# Mutations in a nanobody designed against an Algihabitans albus PqqD family protein

Target, a PqqD family protein from Algihabitans albus: MKGRPRYVRNPEVVLTTVGGQFVLVLEAGARSYSLDPIASGIWRLLETPACSAEIFEALADAFPDEPPDQIAEDSAAVLGDLMAAGLVREA

Starting nanobody, numbered sequentially along the chain: QVKLEESGGGLVQAGGSLRLSCAASERSLSKYTWAWFRQAPGAEREFVAVIGRRFDYTYYADSVKGRFTISRDNAKVTVYLQMNNLKREDTAVYFCAVENMALVVFDPDAVDYWGQGTQVTVSS

Co-folded model of the target and the binder:
Amino acid sequence: MKGRPRYVRNPEVVLTTVGGQFVLVLEAGARSYSLDPIASGIWRLLETPACSAEIFEALADAFPDEPPDQIAEDSAAVLGDLMAAGLVREA
Amino acid sequence: QVKLEESGGGLVQAGGSLRLSCAASERSLSKYTWAWFRQAPGAEREFVAVIGRRFDYTYYADSVKGRFTISRDNAKVTVYLQMNNLKREDTAVYFCAVENMALVVFDPDAVDYWGQGTQVTVSS
């Protein structure tokens, strides 16, 4: 599957819920991340491996009151940060 | 140069309220993640509250949840911290912080710009 990477959750990440909000924890609590609605959506979608096009399309459908180009841009930025933080990786 | 200017600190009795403000010198920061941290004497700087780039997403430290409210005015490039029912444990220097990340992080090392801090002192 060259040129079309699929993304997966890092299995070492622990998901916790604080007051109805998702928090991801890595390195035994040394690193913690709060997930806004777009980040939460990406995390849920990655219950199964997905490519960026599938992620962006699903999020655009999930936020129909928002401009689709803005959702795609925001989702790409969030996906990039999840990767850089080691919370998500390429399969 | 980017400057963050905090205001609204001071001396207040326990149970009282204060509202902190943080104004940015650069309009481009209106789209960033903003946070408040605090540092008591002899302690590490600790997370208080954050407001994210999108959906006015907010998150609070357990010690302040229900008492503090973070908000922002993008037109004024200003973030606020409404602090109600203040306790002696809230005494600290409060710092405004800005992060250029789409993901919300509770780590001071992720902060791109810090304010100079404003003192909040809660008396009995």

All structures and binding effects here are computed, and experimental measurements could differ.

## L103A

Leu103, in the nanobody's CDR3, lies against the target's strand residue Tyr33 and helix residues Asp81 and Leu82. Shortened to alanine, it comes out behind the starting design, the initial reference, in the prediction. Ala103 reaches only Val78 of the target, and the nanobody's Phe55 loses contact with Glu66. A methyl group is probably too small to span the space between strand and helix.

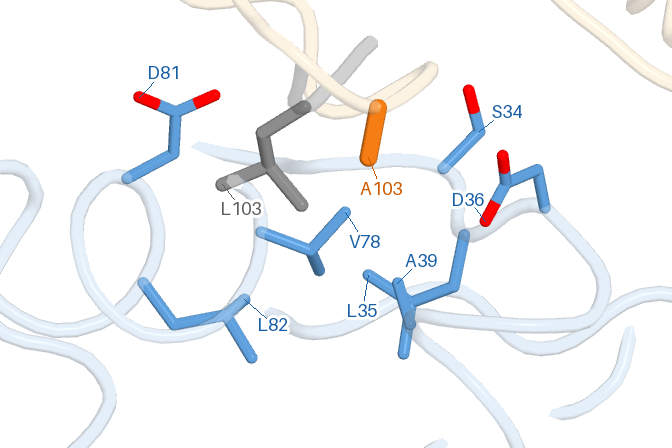
L103A near target Val78, Asp81 and Leu82, with the old side chain gray, the new one orange and target residues blue. These views use one predicted model apiece and draw its polar contacts as dashes; the text goes by what most predictions agree on, which may be fewer bonds.

## Y57F

Tyr57 in CDR2 hydrogen-bonds to the target's Gln21 and Ser34 and rests against Leu35 and Asp36. Phenylalanine, which lacks its hydroxyl, is predicted to weaken binding greatly. The mutant cannot be placed reliably on the target, so its contacts are unknown, but the hydroxyl may be an important anchor.

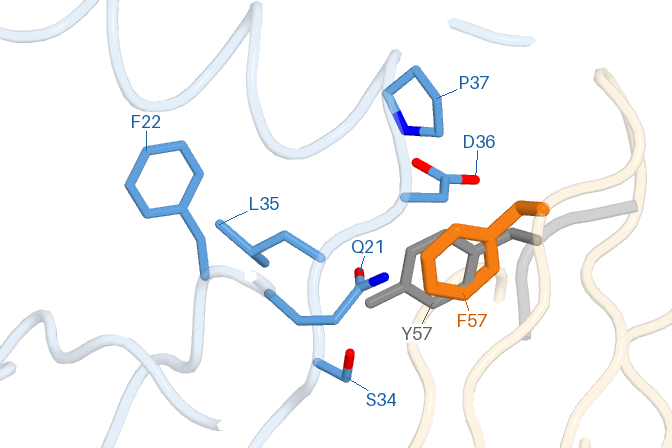
Y57F with target Gln21, Ser34, Leu35 and Asp36.

## L103Y

Tyrosine replaces the CDR3 leucine that touches the target's Tyr33, Asp81 and Leu82. This mutant falls far behind in the prediction. No dependable binding arrangement emerges, possibly because a rigid ring with a polar tip does not fit where leucine does.

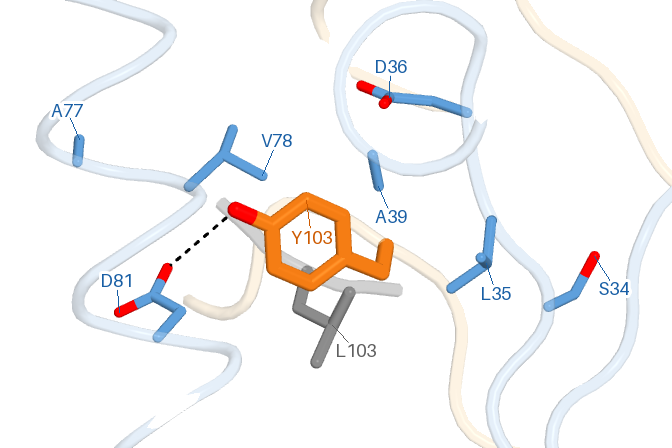
L103Y with target Leu35, Val78 and Asp81.

## F106V

Phe106 in CDR3 leans on Ser32 and Ser34 of a target strand. With valine in its place, predicted binding is much stronger, and the mutant becomes the reference. Val106 touches Ser32 and forms a main-chain hydrogen bond with it, while the nanobody's Asp107 gains contact with the target's Arg31. Removing the ring appears to let CDR3 pair more closely with the strand.

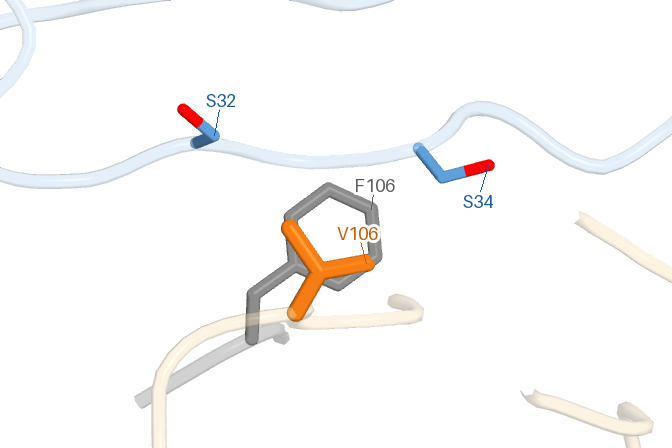
F106V with target Ser32 and Ser34.

## V104I

Val104 in CDR3 pairs backbone to backbone with the target's Ser34 and also sits against that residue. Isoleucine comes out ahead in the prediction and is carried forward alongside Val106. The contacts are the same, so they do not explain the gain. Isoleucine may add a little buried surface while keeping the β-branching that favors an extended strand.

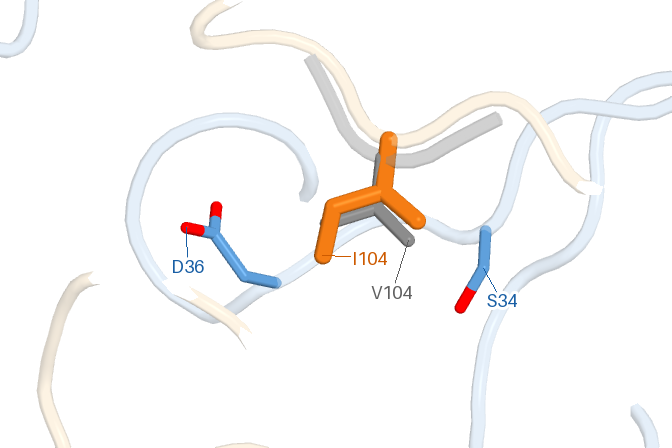
V104I with target Ser34 and Asp36.

## F55Y

Phe55 in CDR2 nestles against Pro37 and Ile38 of a target helix and the loop residues Phe63 and Glu66. Adding a hydroxyl to its ring is predicted to weaken binding. Tyr55 hydrogen-bonds to Asp74 and reaches Ile71 but leaves Phe63, and the nanobody's Arg54 picks up Gln70. The new polar bond seems not to repay the lost aromatic contact.

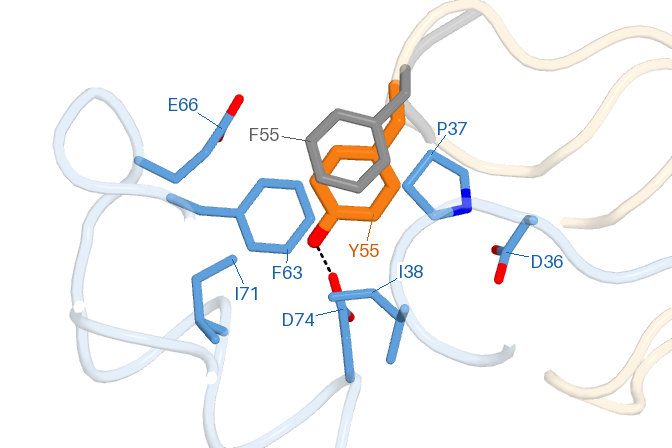
F55Y with target Pro37, Ile38, Phe63, Glu66, Ile71 and Asp74.

## I104L

The nanobody's Ile104, which touches the target's Ser34 and bonds to its backbone, changes to the isomer leucine. The prediction puts this mutant far behind. Leu104 keeps both interactions, but the nanobody loses the hydrogen bond from Tyr57 to Ser34, and its Asp107 and Asp109 part from Arg31. Moving the branch point away from the backbone may unsettle the neighboring interface.

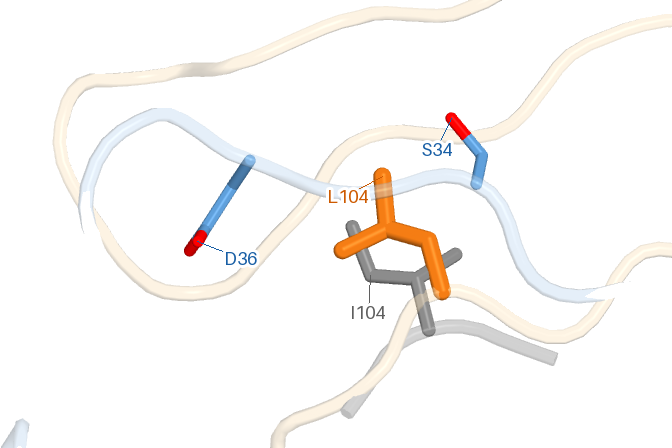
I104L with target Ser34 and Asp36.

## L103I

In the reference, Leu103 contacts the target's Tyr33, Asp81 and Leu82, and its backbone hydrogen-bonds to Asp81. Isoleucine leaves predicted binding about the same and is not adopted. Ile103 retains the packing and adds Val78, but lacks the hydrogen bond. The nanobody also loses Asp107's bond to the Ser32 backbone and Asp109's salt bridge to Arg31. Either aliphatic shape apparently fills the site adequately.

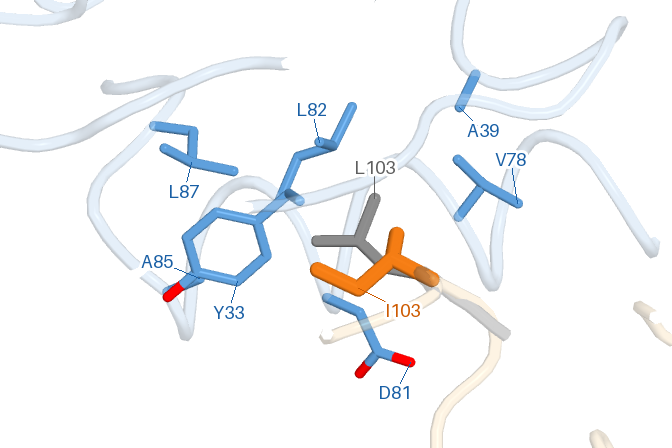
L103I with target Tyr33, Val78, Asp81 and Leu82.

## Y57M

The reference's Tyr57 hydrogen-bonds to the target's Ser34 and the Leu35 backbone, and lies along Gln21, Leu35, Asp36 and Pro37. Methionine here is predicted to weaken binding sharply. Met57 touches only Gln21 and Asp36, while the nanobody's Val106 separates from Ser32 and its Tyr59 from Val23. A flexible chain without a hydroxyl probably cannot hold this region in place.

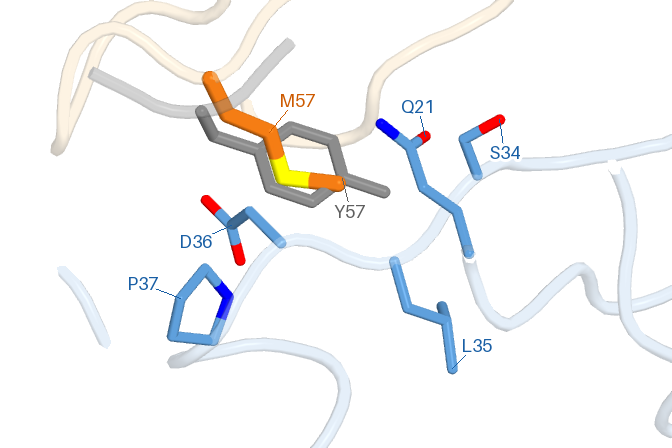
Y57M with target Gln21, Ser34, Leu35, Asp36 and Pro37.

## D109G

Asp109 in CDR3 forms a salt bridge with the target's Arg31. The glycine mutant comes out roughly level in the prediction, and the reference stands. Gly109 only grazes Arg31, which suggests that the charge pair contributes little, as is common for salt bridges exposed to water.

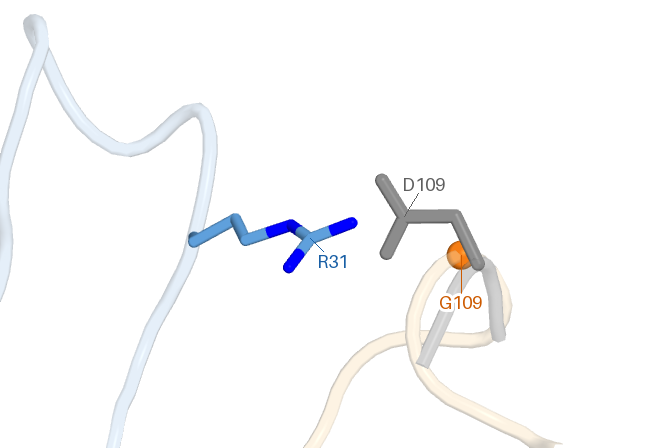
D109G with target Arg31.

## V106L

The nanobody's Val106 rests on the target's Ser32 and pairs with its backbone. Lengthening it to leucine is predicted to strengthen binding, and this mutant, which retains Ile104, is the new reference. Leu106 preserves the pairing and extends its contacts to Tyr33 and Ser34, although the nanobody's Asp109 loses its salt bridge with Arg31. Leucine likely covers more of the strand without obstructing the backbone approach.

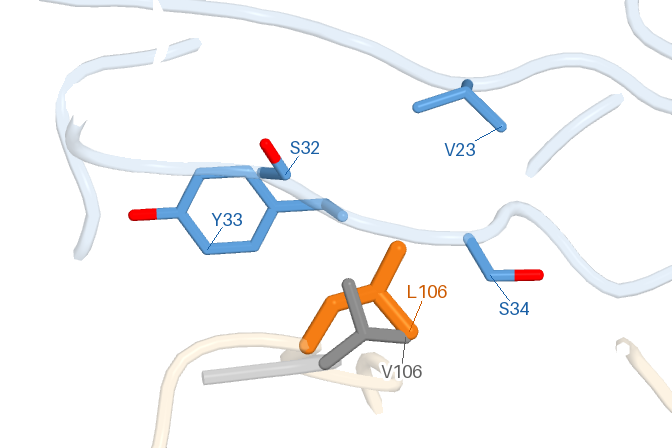
V106L with target Val23, Ser32, Tyr33 and Ser34.

## Y57E

Glutamate replaces the nanobody's Tyr57, which now bonds to the target's Ser34 and Leu35 backbone and lies against Leu35, Asp36 and Pro37. Predicted binding is far weaker. Glu57 touches only Asp36, the nanobody's Arg54 moves its salt bridge from Asp74 to Asp36, and Tyr59 leaves Val18 and Val23. Repulsion from Asp36 may compound the loss of the ring and hydroxyl.

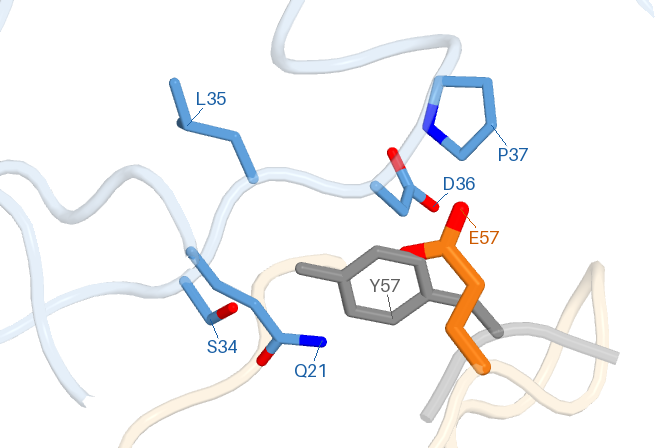
Y57E with target Ser34, Leu35, Asp36 and Pro37.

## A102G

Ala102 in CDR3 touches Ala77 and Val78 on a target helix, and its backbone hydrogen-bonds to Asp81. Glycine comes out behind in the prediction. Gly102 merely brushes Asp81, the adjacent Leu103 loses its own backbone bond to that residue, and the nanobody's Arg54 trades Asp74 for Asp36. The methyl group probably seats the loop on the helix and limits its flexibility.

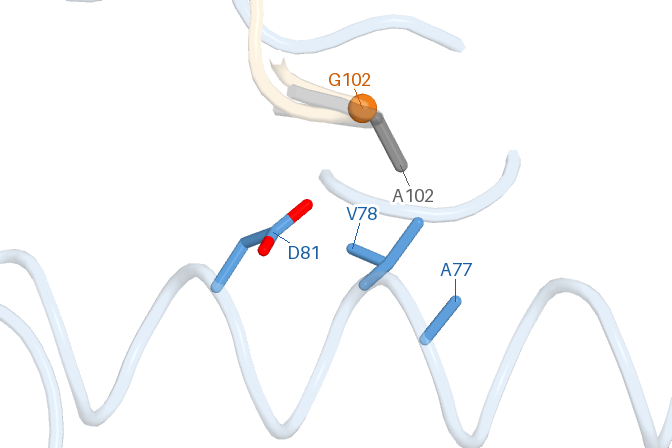
A102G with target Ala77, Val78 and Asp81.

## R54K

Arg54 in CDR2 makes salt bridges with the target's Glu66 and Asp74 and lies against the latter. Predicted binding is essentially unchanged with lysine, so arginine stays. Lys54 keeps the Asp74 interactions but not the link to Glu66, which therefore seems dispensable.

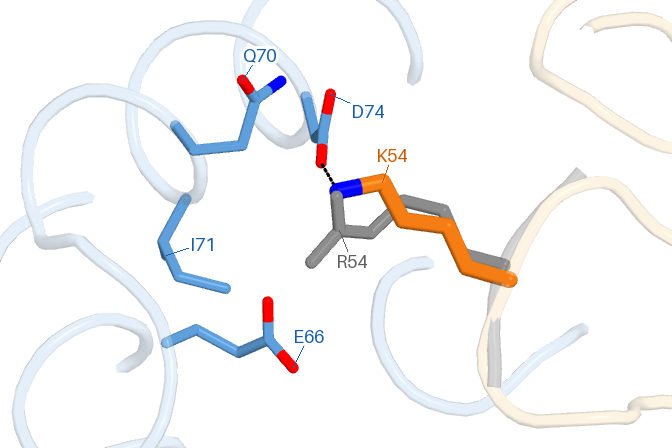
R54K with target Glu66 and Asp74.

## Y57L

Leucine takes the place of the nanobody's Tyr57, the residue bonded to the target's Ser34 and Leu35 and touching Asp36 and Pro37. The mutant trails far behind in the prediction. Leu57 contacts only Asp36. The nanobody's Tyr59 loses Val23 and Ser34, and Phe55 loses Glu66, while its Arg54 meets Ile38 and its Lys65 bonds to the Gly19 backbone. Hydrophobic bulk alone appears insufficient to keep CDR2 seated.

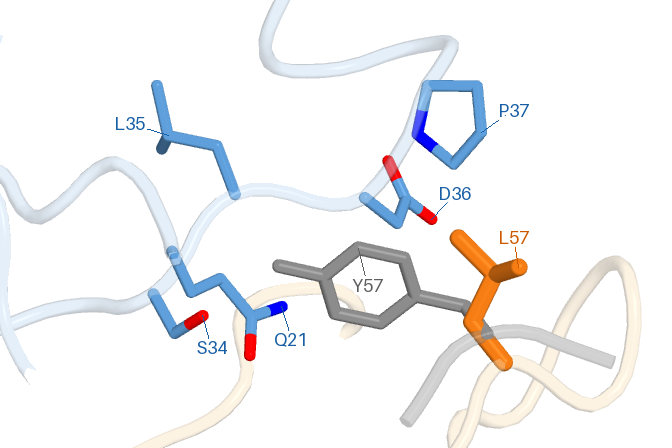
Y57L with target Ser34, Leu35, Asp36 and Pro37.

## L106Y

The nanobody's Leu106 covers the target's Ser32, Tyr33 and Ser34 and makes a main-chain bond with Ser32. A large drop in binding is predicted for tyrosine. Tyr106 touches and hydrogen-bonds to Ser34 but loses Ser32 and Tyr33. The nanobody's Tyr57 gains a bond to Gln21 yet stops packing against Leu35, and Tyr59 leaves Val23 and Ser34. As with the original phenylalanine, a ring here seems to prevent backbone pairing.

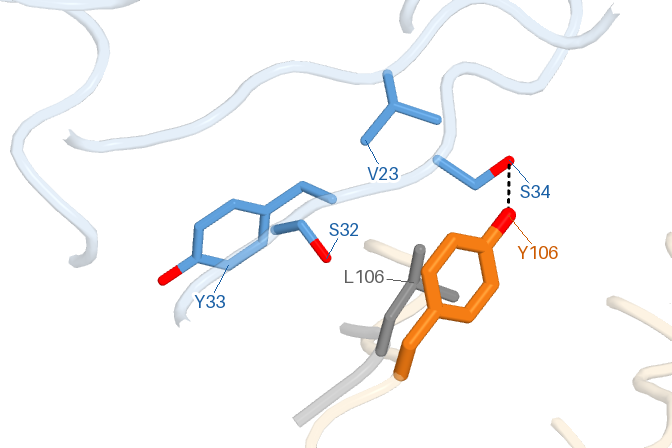
L106Y with target Val23, Ser32, Tyr33 and Ser34.

## R54Y

The nanobody's Arg54, salt-bridged to the target's Glu66 and Asp74, changes to uncharged tyrosine. The mutant is about even with the reference in the prediction and is not kept. Tyr54 lies against Ile38 and Asp74, and the nanobody's Ala102 loses contact with Val78. Either the new packing offsets the salt bridges or they contribute little.

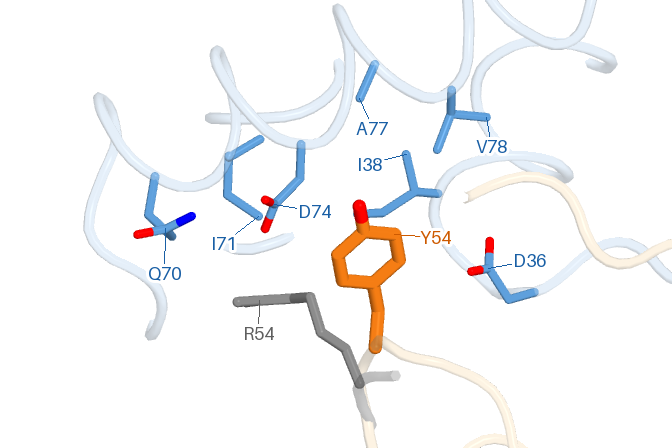
R54Y with target Ile38, Asp74 and Val78.

## Y57R

Arginine is substituted for the nanobody's Tyr57, which bonds to the target's Ser34 and Leu35 and adjoins Asp36 and Pro37. It is predicted to weaken binding severely. Arg57 touches only Pro37 and forms no salt bridge with Asp36. The nanobody's Arg54 takes that role, abandoning Asp74, and Tyr59 loses Val23 and Ser34. A long hydrogen-bond donor apparently cannot reproduce tyrosine's geometry.

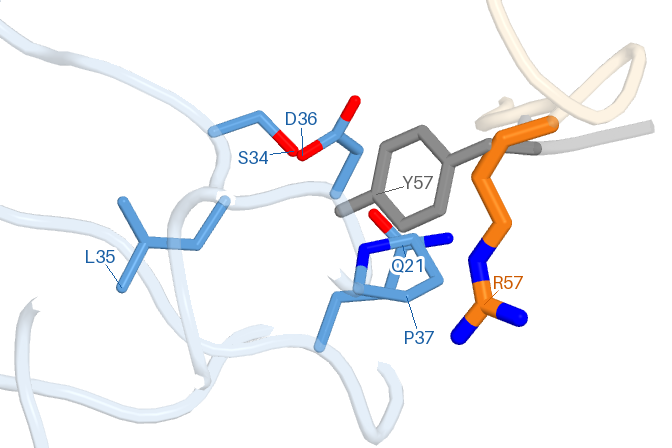
Y57R with target Ser34, Leu35, Asp36 and Pro37.

## Y57S

Serine offers a hydroxyl without the ring of the nanobody's Tyr57, which spans the target's Ser34 to Pro37. This mutant comes out far behind in the prediction. Ser57 contacts only Asp36, and the nanobody's Arg54 again shifts from Asp74 to Asp36. The ring is probably needed both for packing and to carry the hydroxyl to its partners.

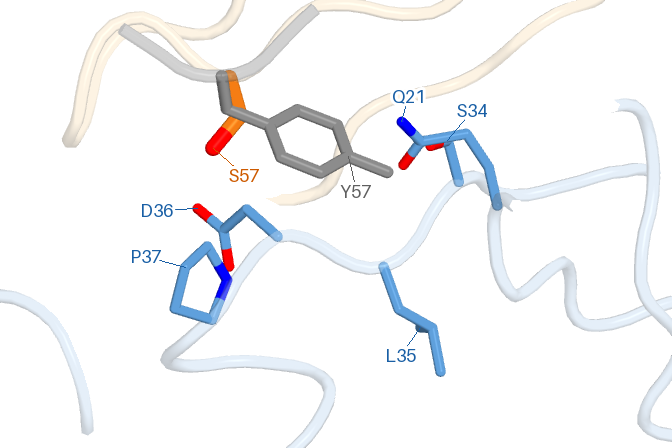
Y57S with target Ser34, Leu35, Asp36 and Pro37.

## Final design: V104I and F106L

The best design carries V104I and F106L, the latter reached by way of valine. It comes out far ahead of the starting nanobody in the prediction, with a confidently modelled interface.

Final sequence: QVKLEESGGGLVQAGGSLRLSCAASERSLSKYTWAWFRQAPGAEREFVAVIGRRFDYTYYADSVKGRFTISRDNAKVTVYLQMNNLKREDTAVYFCAVENMALIVLDPDAVDYWGQGTQVTVSS

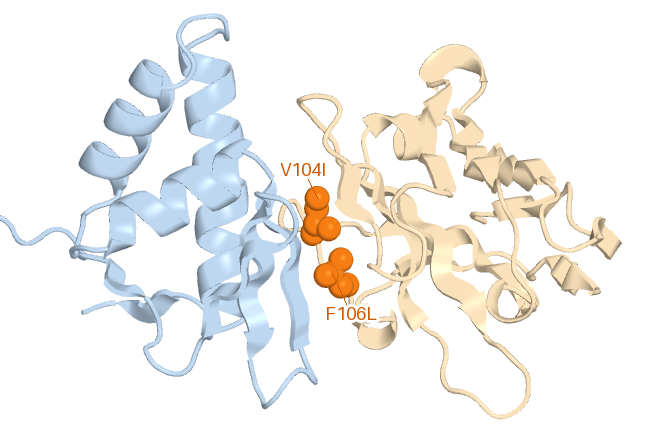
The final complex, with the target pale blue, the nanobody pale orange and the side chains that differ from the start as orange spheres.

## What the predictions favor against this target

The predictions favor a CDR3 that pairs with the target strand from Ser32 to Ser34 and carries aliphatic side chains. Nanobody position 104 prefers β-branching, with isoleucine ahead of valine and leucine far behind isoleucine. Position 106 does best with leucine, then valine, while aromatic rings are disfavored. Against the target helix, position 103 suits leucine or isoleucine rather than alanine or tyrosine, and position 102 prefers alanine to glycine.

In CDR2, Tyr57 appears to need both its ring and its hydroxyl, since every replacement tested is predicted to bind far more weakly. Position 55 favors phenylalanine over tyrosine beside the target's Pro37, Ile38 and Phe63. The nanobody's Thr58, Tyr59, Met101, Val105 and Asp107 also contact the target, but their preferences are untested.

Charge at nanobody positions 54 and 109 matters little in the predictions. They favor preserving backbone pairing, close aliphatic fit and the Tyr57 hydrogen bonds, and avoiding side-chain changes that add a polar contact at the expense of existing packing.